# A nanobody interface on a bacterial GIY-YIG nuclease family protein

The binder covered a surface of a bacterial GIY-YIG nuclease family protein formed by a helix, a strand and neighbouring loops. This surface mixed nonpolar side chains with acidic ones, and the binder was a nanobody (VHH) of 115 residues. All structures and outcomes here reflect how a predictive model saw the interface, and none was measured in a laboratory.

Target sequence: MVPCSPSVRPVRLDCVHRCCDRVFQVSDKYYVYILRAIGDPDRTYMGLTTDVDRRIAEHNSGSQMHTKRYVPWELLTYVVFSEKRKATDFEKYLKSSSGRAFMKKRLL

Starting nanobody: QVQLQESGGGLVQAGGSLRLSCAASGSISDDYMMTWYRQAPGKQREWVATMDDYGNLYYASSVEGRFTLSRDNAKNTVYLQMNSLKPEDTAVYYCNLRRLLDHYWGQGTQVTVSS

Here is the predicted structure of the unmutated complex.
């Protein structure tokens, strides 16, 4: 008798054919990140991505209109979310006047 | 863990040349951004030059045309060739490796350019 569970269990056993475990997909992470221009430390840029490493490289390649003038950029910080909507809501907040004040006091 | 060792500093006459090295322990391949900073006594640390993880090179305007970055992946070492040195280049030079929020600093190497 083989119970299937979408959990992380131990279906490696006899229960267990691997069918129970293999259903589970890794959930994505959503990063609201802040960059600082290395040559102009007062200049920052904020964005949202699922891959911070690649996104920084894209900015530094000079292909991104809003950031190409101030290359190179370095990662200053990020906040990670498990749900995309929460990340987009936070990015929107940080772009508001109150969010910018919070960012300057707590994140920068 | 990555550890950095800078070398190549010293005393040189104005107009002279030095080559700084920043050697890293362990394998860091080409996925780190490498930056040189410098700091003169009583002054804020100043950006000098950066090699990004694609190999693109960036220089502060005060050193462009005189300083050149290069890399030897086999030795896990980045070099800063400094030509046409001026007294205002006198500082402690630091290398910095950065990947995401991980970053590593060396202890610094002194460069002194006498007039």

Residues are numbered sequentially along each chain, without an antibody numbering scheme. At the start, the binder's third complementarity-determining loop (CDR3) lay against target Asp53 in the helix and Glu74, Leu75 and Tyr78 in the strand. CDR2 met target Ala57, Asn60, Val71 and Pro72, while the binder's framework residue Trp47 rested on target Ile38, Gly39 and Pro72. A script chose the changes, and each design was made from and compared with the incumbent, the best design up to that point.

## CDR3 and CDR1 along the strand and helix

Design 1 made the change Leu101→Ile in CDR3, where the leucine had rested against target Leu75 and Tyr78. It ranked worse than the incumbent. The binder could not be placed with confidence, so no new contacts could be assigned. Isoleucine is as large as leucine but branches closer to the backbone, which suggested that shape mattered here.

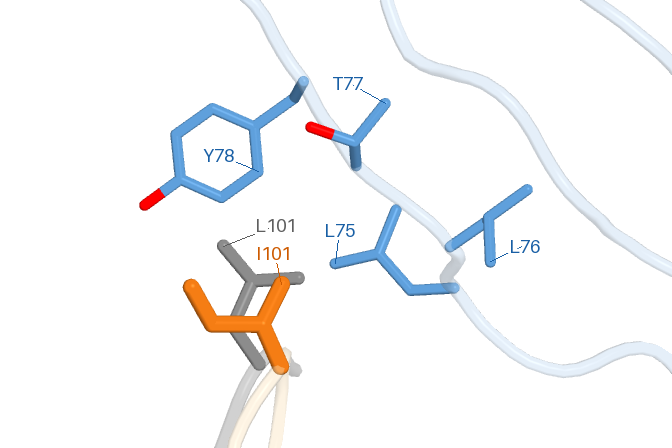
Leu101→Ile is shown with the old side chain in gray, the new one in orange, and target Leu75, Leu76, Thr77 and Tyr78 in blue. Throughout, dashed lines are the polar contacts of just the one model drawn; some don't hold up in repeat predictions, and the text doesn't count them.

Design 2 carried Met33→Gln in CDR1, replacing a methionine that only grazed target Ile38, Asn60 and Trp73. The result ranked far worse and had no reliable pose. Such light contacts hardly explained the size of the loss, although a polar amide may have been poorly accommodated where a nonpolar side chain had been.

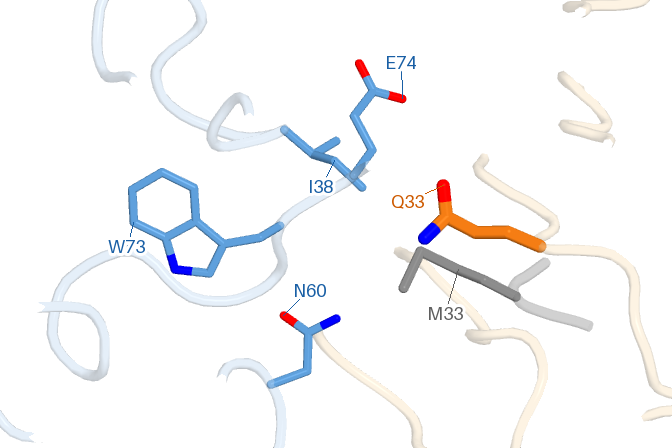
Met33→Gln is shown with target Ile38, Asn60, Trp73 and Glu74.

In design 3, Arg98→Tyr replaced a CDR3 arginine that lay along target Glu74, formed a salt bridge with it and hydrogen-bonded to the backbone of target Leu75. This design ranked far worse. Its placement on the target was uncertain. A rigid, neutral ring was probably a poor substitute for a flexible, positive side chain beside the glutamate.

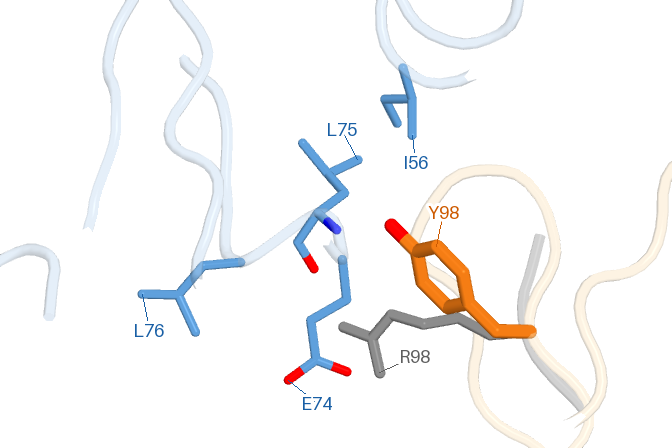
Arg98→Tyr is laid onto the earlier design's pose, with target Ile56, Glu74, Leu75 and Leu76.

Design 4 introduced Leu101→Val at the CDR3 contact with target Leu75 and Tyr78. It ranked far worse, and no dependable arrangement of the complex emerged. Valine shares the early branching of isoleucine and is also shorter, so it may have lacked both the shape and the reach for this patch.

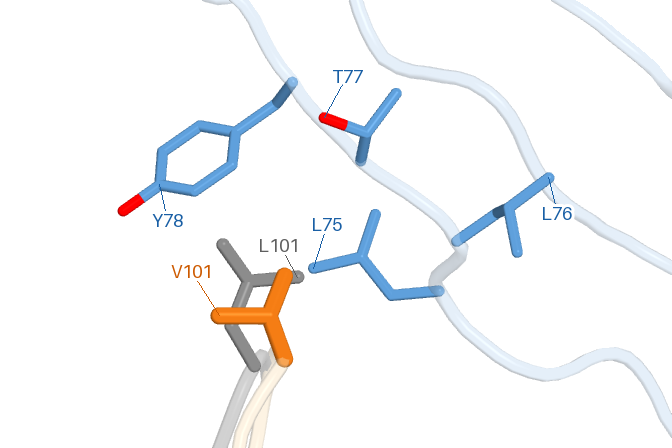
Leu101→Val appears beside target Leu75, Leu76, Thr77 and Tyr78.

The neighbouring binder leucine, which leaned on target Asp53 and Leu75, was changed in design 5 by Leu100→Glu. Against the incumbent, this ranked far worse. The pose was unresolved, but a carboxylate here would be expected to repel target Asp53 and to make a poor partner for the nonpolar target Leu75.

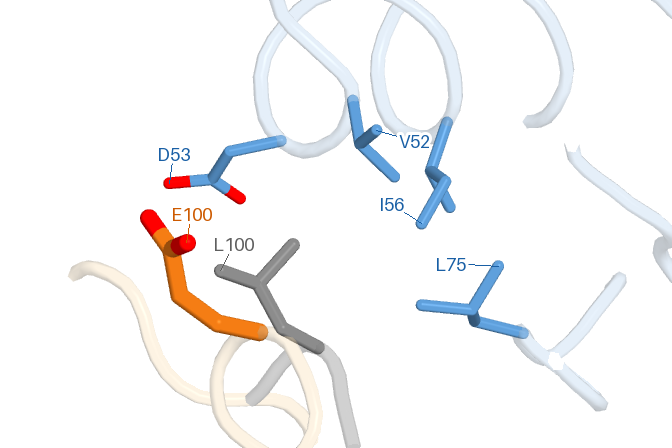
Leu100→Glu is superimposed on the earlier design's pose, with target Val52, Asp53, Ile56 and Leu75.

## The binder loops around the helix and adjoining strand

Design 6 made the change Tyr54→Glu in CDR2, where the ring had covered target Ala57. It ranked worse, leaving the starting nanobody as the incumbent. No trustworthy pose was obtained. The added negative charge may have been unwelcome near the helix bearing target Asp53, though this design alone could not separate that effect from loss of the ring.

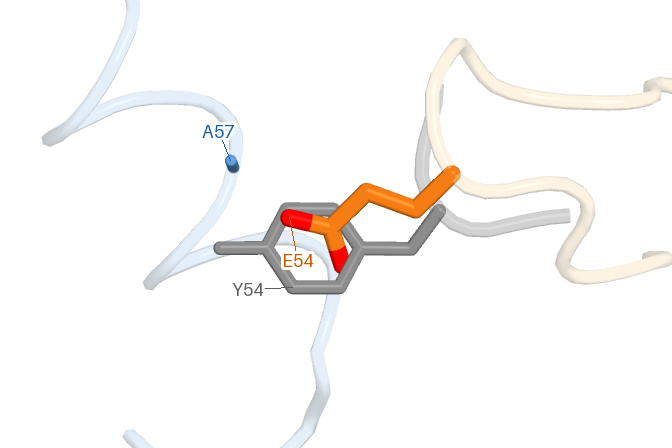
Tyr54→Glu is shown next to target Ala57.

In design 7, Asp31→Asn altered a CDR1 residue that had no consistent contact with the target. The design ranked better and became the incumbent. Asn31 likewise made no lasting contact, so direct interactions did not explain the gain. Removing a negative charge while keeping nearly the same shape may have eased the approach to an acidic surface.

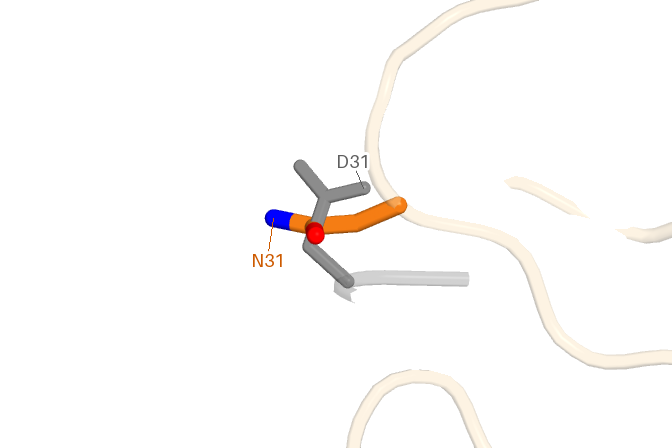
Asp31→Asn is shown with no target residue near enough to be drawn.

Design 8 carried Arg99→Lys at a CDR3 position that formed a salt bridge with target Asp53. It ranked about the same, and the arginine was retained. The lysine had no persistent partner on the target, which suggested that this particular bridge was dispensable, at least while the position stayed positively charged.

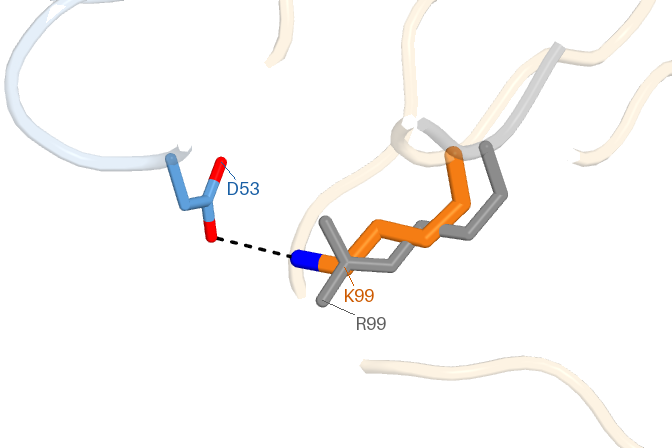
Arg99→Lys appears with target Asp53.

With Leu101→Lys, design 9 again replaced the binder leucine that sat against target Leu75 and Tyr78. This variant ranked far worse and could not be positioned reliably. Burying a charged amine against nonpolar groups is costly, and together with the isoleucine and valine results this pointed to a need for both the hydrophobicity and the shape of leucine.

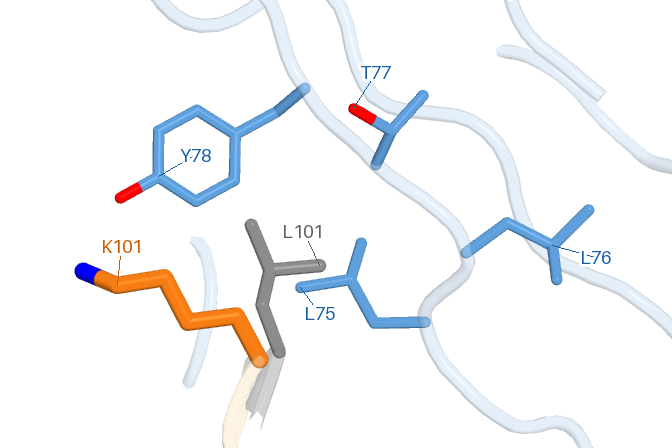
Leu101→Lys is drawn with target Leu75, Leu76, Thr77 and Tyr78.

Design 10 introduced Asp53→Ser in CDR2, where the binder's aspartate had sat close to the identically numbered, and identically charged, Asp53 of the target. It ranked better, and the change was carried forward with Asn31. The serine formed no stable contact with the target. The gain therefore probably came from relief of the repulsion between the two carboxylates.

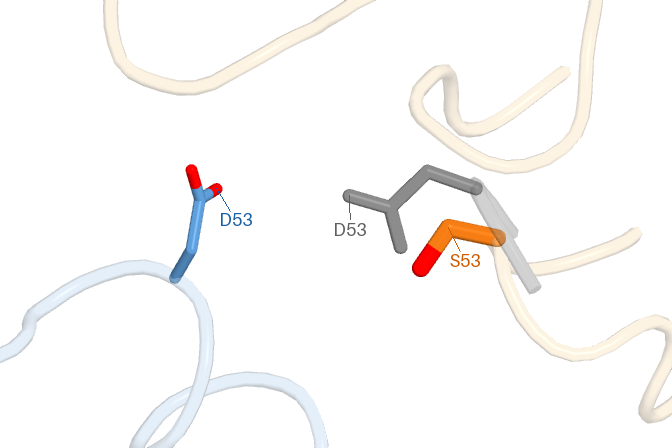
The binder's Asp53→Ser change is shown with the target's Asp53.

## The surface around target Glu74 and Leu75

In design 11, Leu100→Phe replaced a CDR3 leucine that, in the incumbent, contacted target Val52, Asp53 and Leu75. The design ranked worse. The phenylalanine kept target Val52 and Leu75 and reached Tyr78, but it left target Asp53, and binder Arg99 lost its salt bridge to that residue. The larger ring may have shifted the loop away from its fit against the helix.

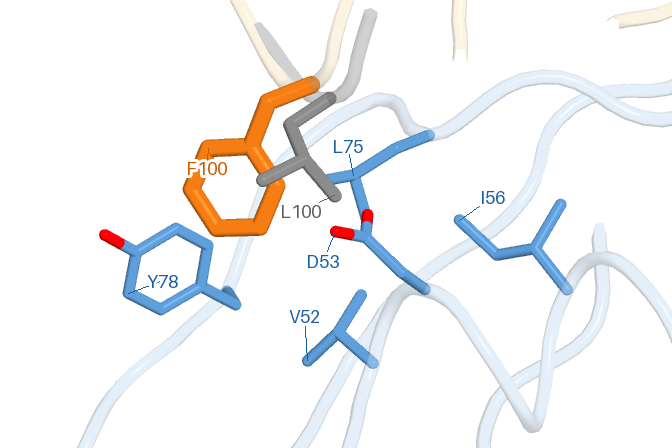
Leu100→Phe is shown among target Val52, Asp53, Ile56, Leu75 and Tyr78.

Design 12 combined Met33→Leu with Arg98→Lys. The methionine had brushed target Ile38, Asn60 and Trp73, while the arginine had packed and paired with target Glu74 and hydrogen-bonded to the backbone of target Leu75. The combination ranked better and became the incumbent.

Binder Leu33 now lay against target Glu74. Lys98 kept the packing and the backbone hydrogen bond without the salt bridge, and binder Asn31 came into contact with target Asp53. Both changes preserved the character of the old side chain and may have allowed a closer fit, but neither could be credited separately.

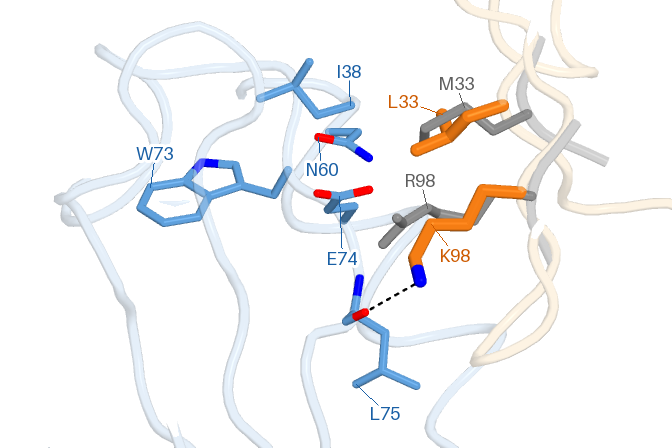
Arg98→Lys and Met33→Leu appear with target Ile38, Asn60, Trp73, Glu74 and Leu75.

Design 13 made the change Leu100→Ile, where the leucine then touched target Asp53 and Leu75. It ranked worse than the incumbent. The isoleucine held on to target Asp53 but not Leu75, and binder Arg99 lost its salt bridge while Lys98 gained one with target Glu74. Branching near the backbone probably kept this side chain from spanning helix and strand as leucine had.

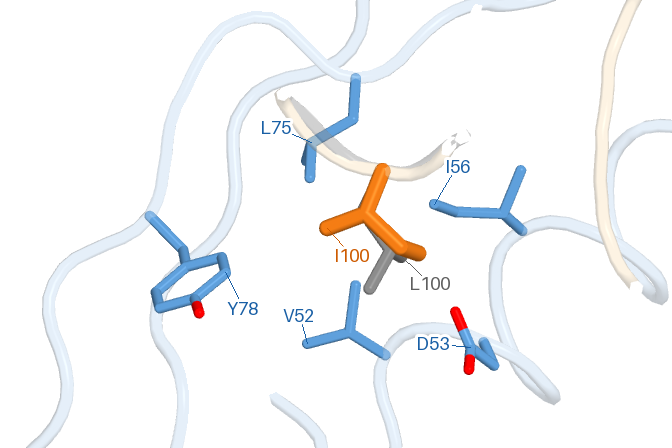
Leu100→Ile is drawn with target Val52, Asp53, Ile56, Leu75 and Tyr78.

## Positions across the three binder loops

Design 14 paired Met34→Leu, at a CDR1 position without regular target contact, with Tyr54→Ala, which removed the CDR2 ring from target Ala57. The ranking was essentially unchanged, and neither change was kept. Neither new residue engaged the target, while binder Lys98 exchanged its hydrogen bond to the target Leu75 backbone for a salt bridge with Glu74. The ring thus appeared dispensable, making charge the likelier reason for the earlier result with glutamate.

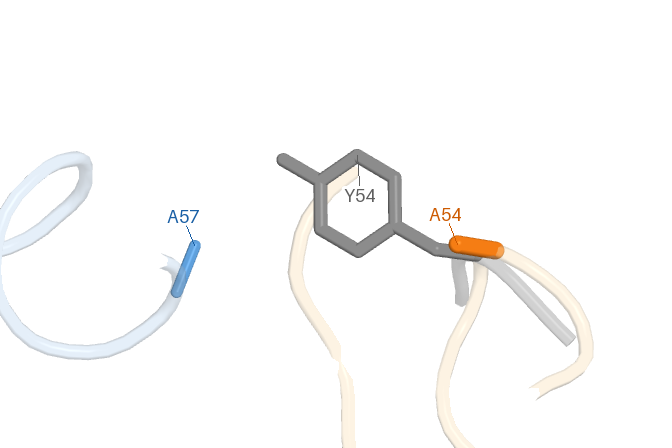
Tyr54→Ala is shown beside target Ala57.

In design 15, Thr35→Asn accompanied Lys98→Gly. The CDR1 threonine had lightly touched target Ile38, and the lysine had rested on target Glu74 while hydrogen-bonding to the backbone of target Leu75. Together they ranked worse. Asn35 still skimmed target Ile38, but Gly98 made no sustained contact and binder Leu33 came away from target Glu74. Loss of the lysine side chain was a plausible cause, although the two changes were not tested apart.

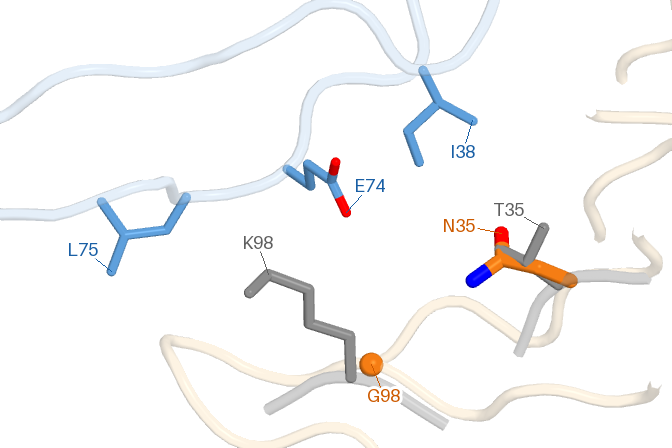
Lys98→Gly and Thr35→Asn are shown with target Ile38, Glu74 and Leu75.

Design 16 joined Thr50→Val, at the CDR2 contact with target Pro72, to Leu100→Asp, at the CDR3 contact with target Asp53 and Leu75. This pair ranked far worse. Val50 touched target Ile38 as well as Pro72, whereas Asp100 made only glancing contact with target Leu75 and Tyr78, and the salt bridge from binder Arg99 disappeared. The similar outcome with glutamate suggested that an acid at position 100 was the problem, but the effect of the valine remained unknown.

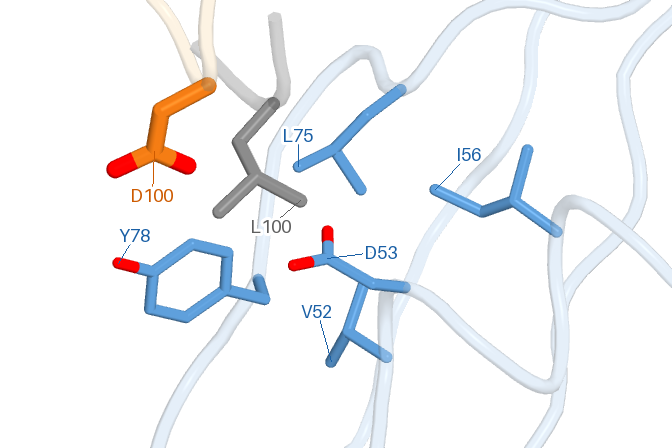
Leu100→Asp appears among target Val52, Asp53, Ile56, Leu75 and Tyr78.

Design 17 carried Asp52→Thr in CDR2, where the aspartate had no settled contact with the target. It ranked better and replaced the incumbent. The threonine only just reached target Asn60, and binder Asn31 gained a hydrogen bond to the backbone of target Asp53. Meanwhile, binder Leu33 lost its contact with target Glu74, and Lys98 lost its hydrogen bond to the target Leu75 backbone. These mixed shifts did not clearly explain the gain, which may again have reflected the removal of negative charge.

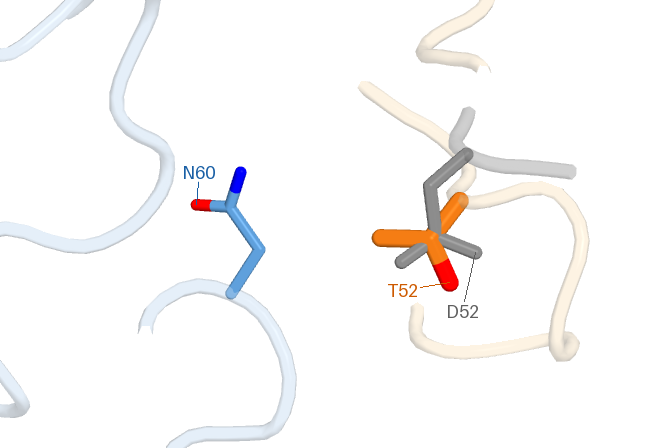
Asp52→Thr is shown near target Asn60.

## The complete interface

Design 17 was the best overall. It carried Asp31→Asn, Met33→Leu, Asp52→Thr, Asp53→Ser and Arg98→Lys, ranked far better than the starting nanobody, and had a confidently predicted interface.

Final nanobody: QVQLQESGGGLVQAGGSLRLSCAASGSISDNYLMTWYRQAPGKQREWVATMTSYGNLYYASSVEGRFTLSRDNAKNTVYLQMNSLKPEDTAVYYCNLKRLLDHYWGQGTQVTVSS

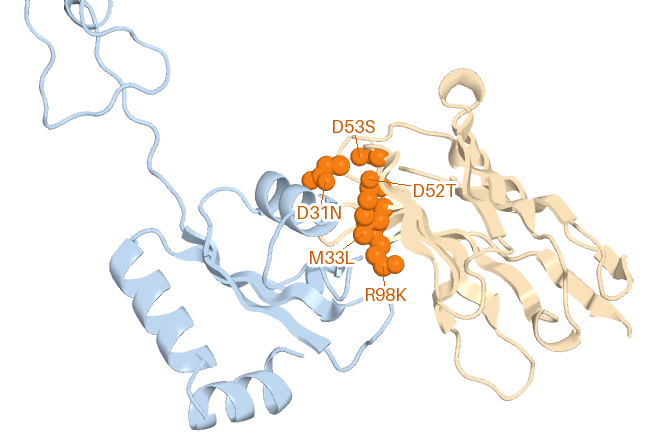
The whole final complex is shown with the target in pale blue, the binder in pale orange and the side chains that differ from the start as orange spheres.

In this complex, binder Tyr37 met target Ile38, Trp47 covered target Ile38, Gly39 and Pro72, and Thr50 also rested on that proline. Binder Tyr58 lay against target Val71 and Pro72 and hydrogen-bonded to the backbone of Asn60. None of these binder positions was varied alone, so their apparent importance rested on modelled contacts.

In CDR3, the predictions favored leucine at both 100 and 101, the first spanning target Asp53 and Leu75 and the second lying against Leu75. They also favored a long, positive side chain at binder position 98, beside target Glu74, and accepted either arginine or lysine at 99. Elsewhere on the binder, they preferred a nonpolar residue at 33 and neutral polar residues at 31, 52 and 53. Asn31 ultimately hydrogen-bonded to both the side chain and backbone of target Asp53 and also touched Ala57.

The changes to avoid were those that altered the shape or polarity of the two CDR3 leucines, removed the positive side chain at 98, or placed an acid at 54 or 100. Overall, the predictions favored a binder with closely fitted nonpolar contacts and little negative charge facing the acidic residues of this target.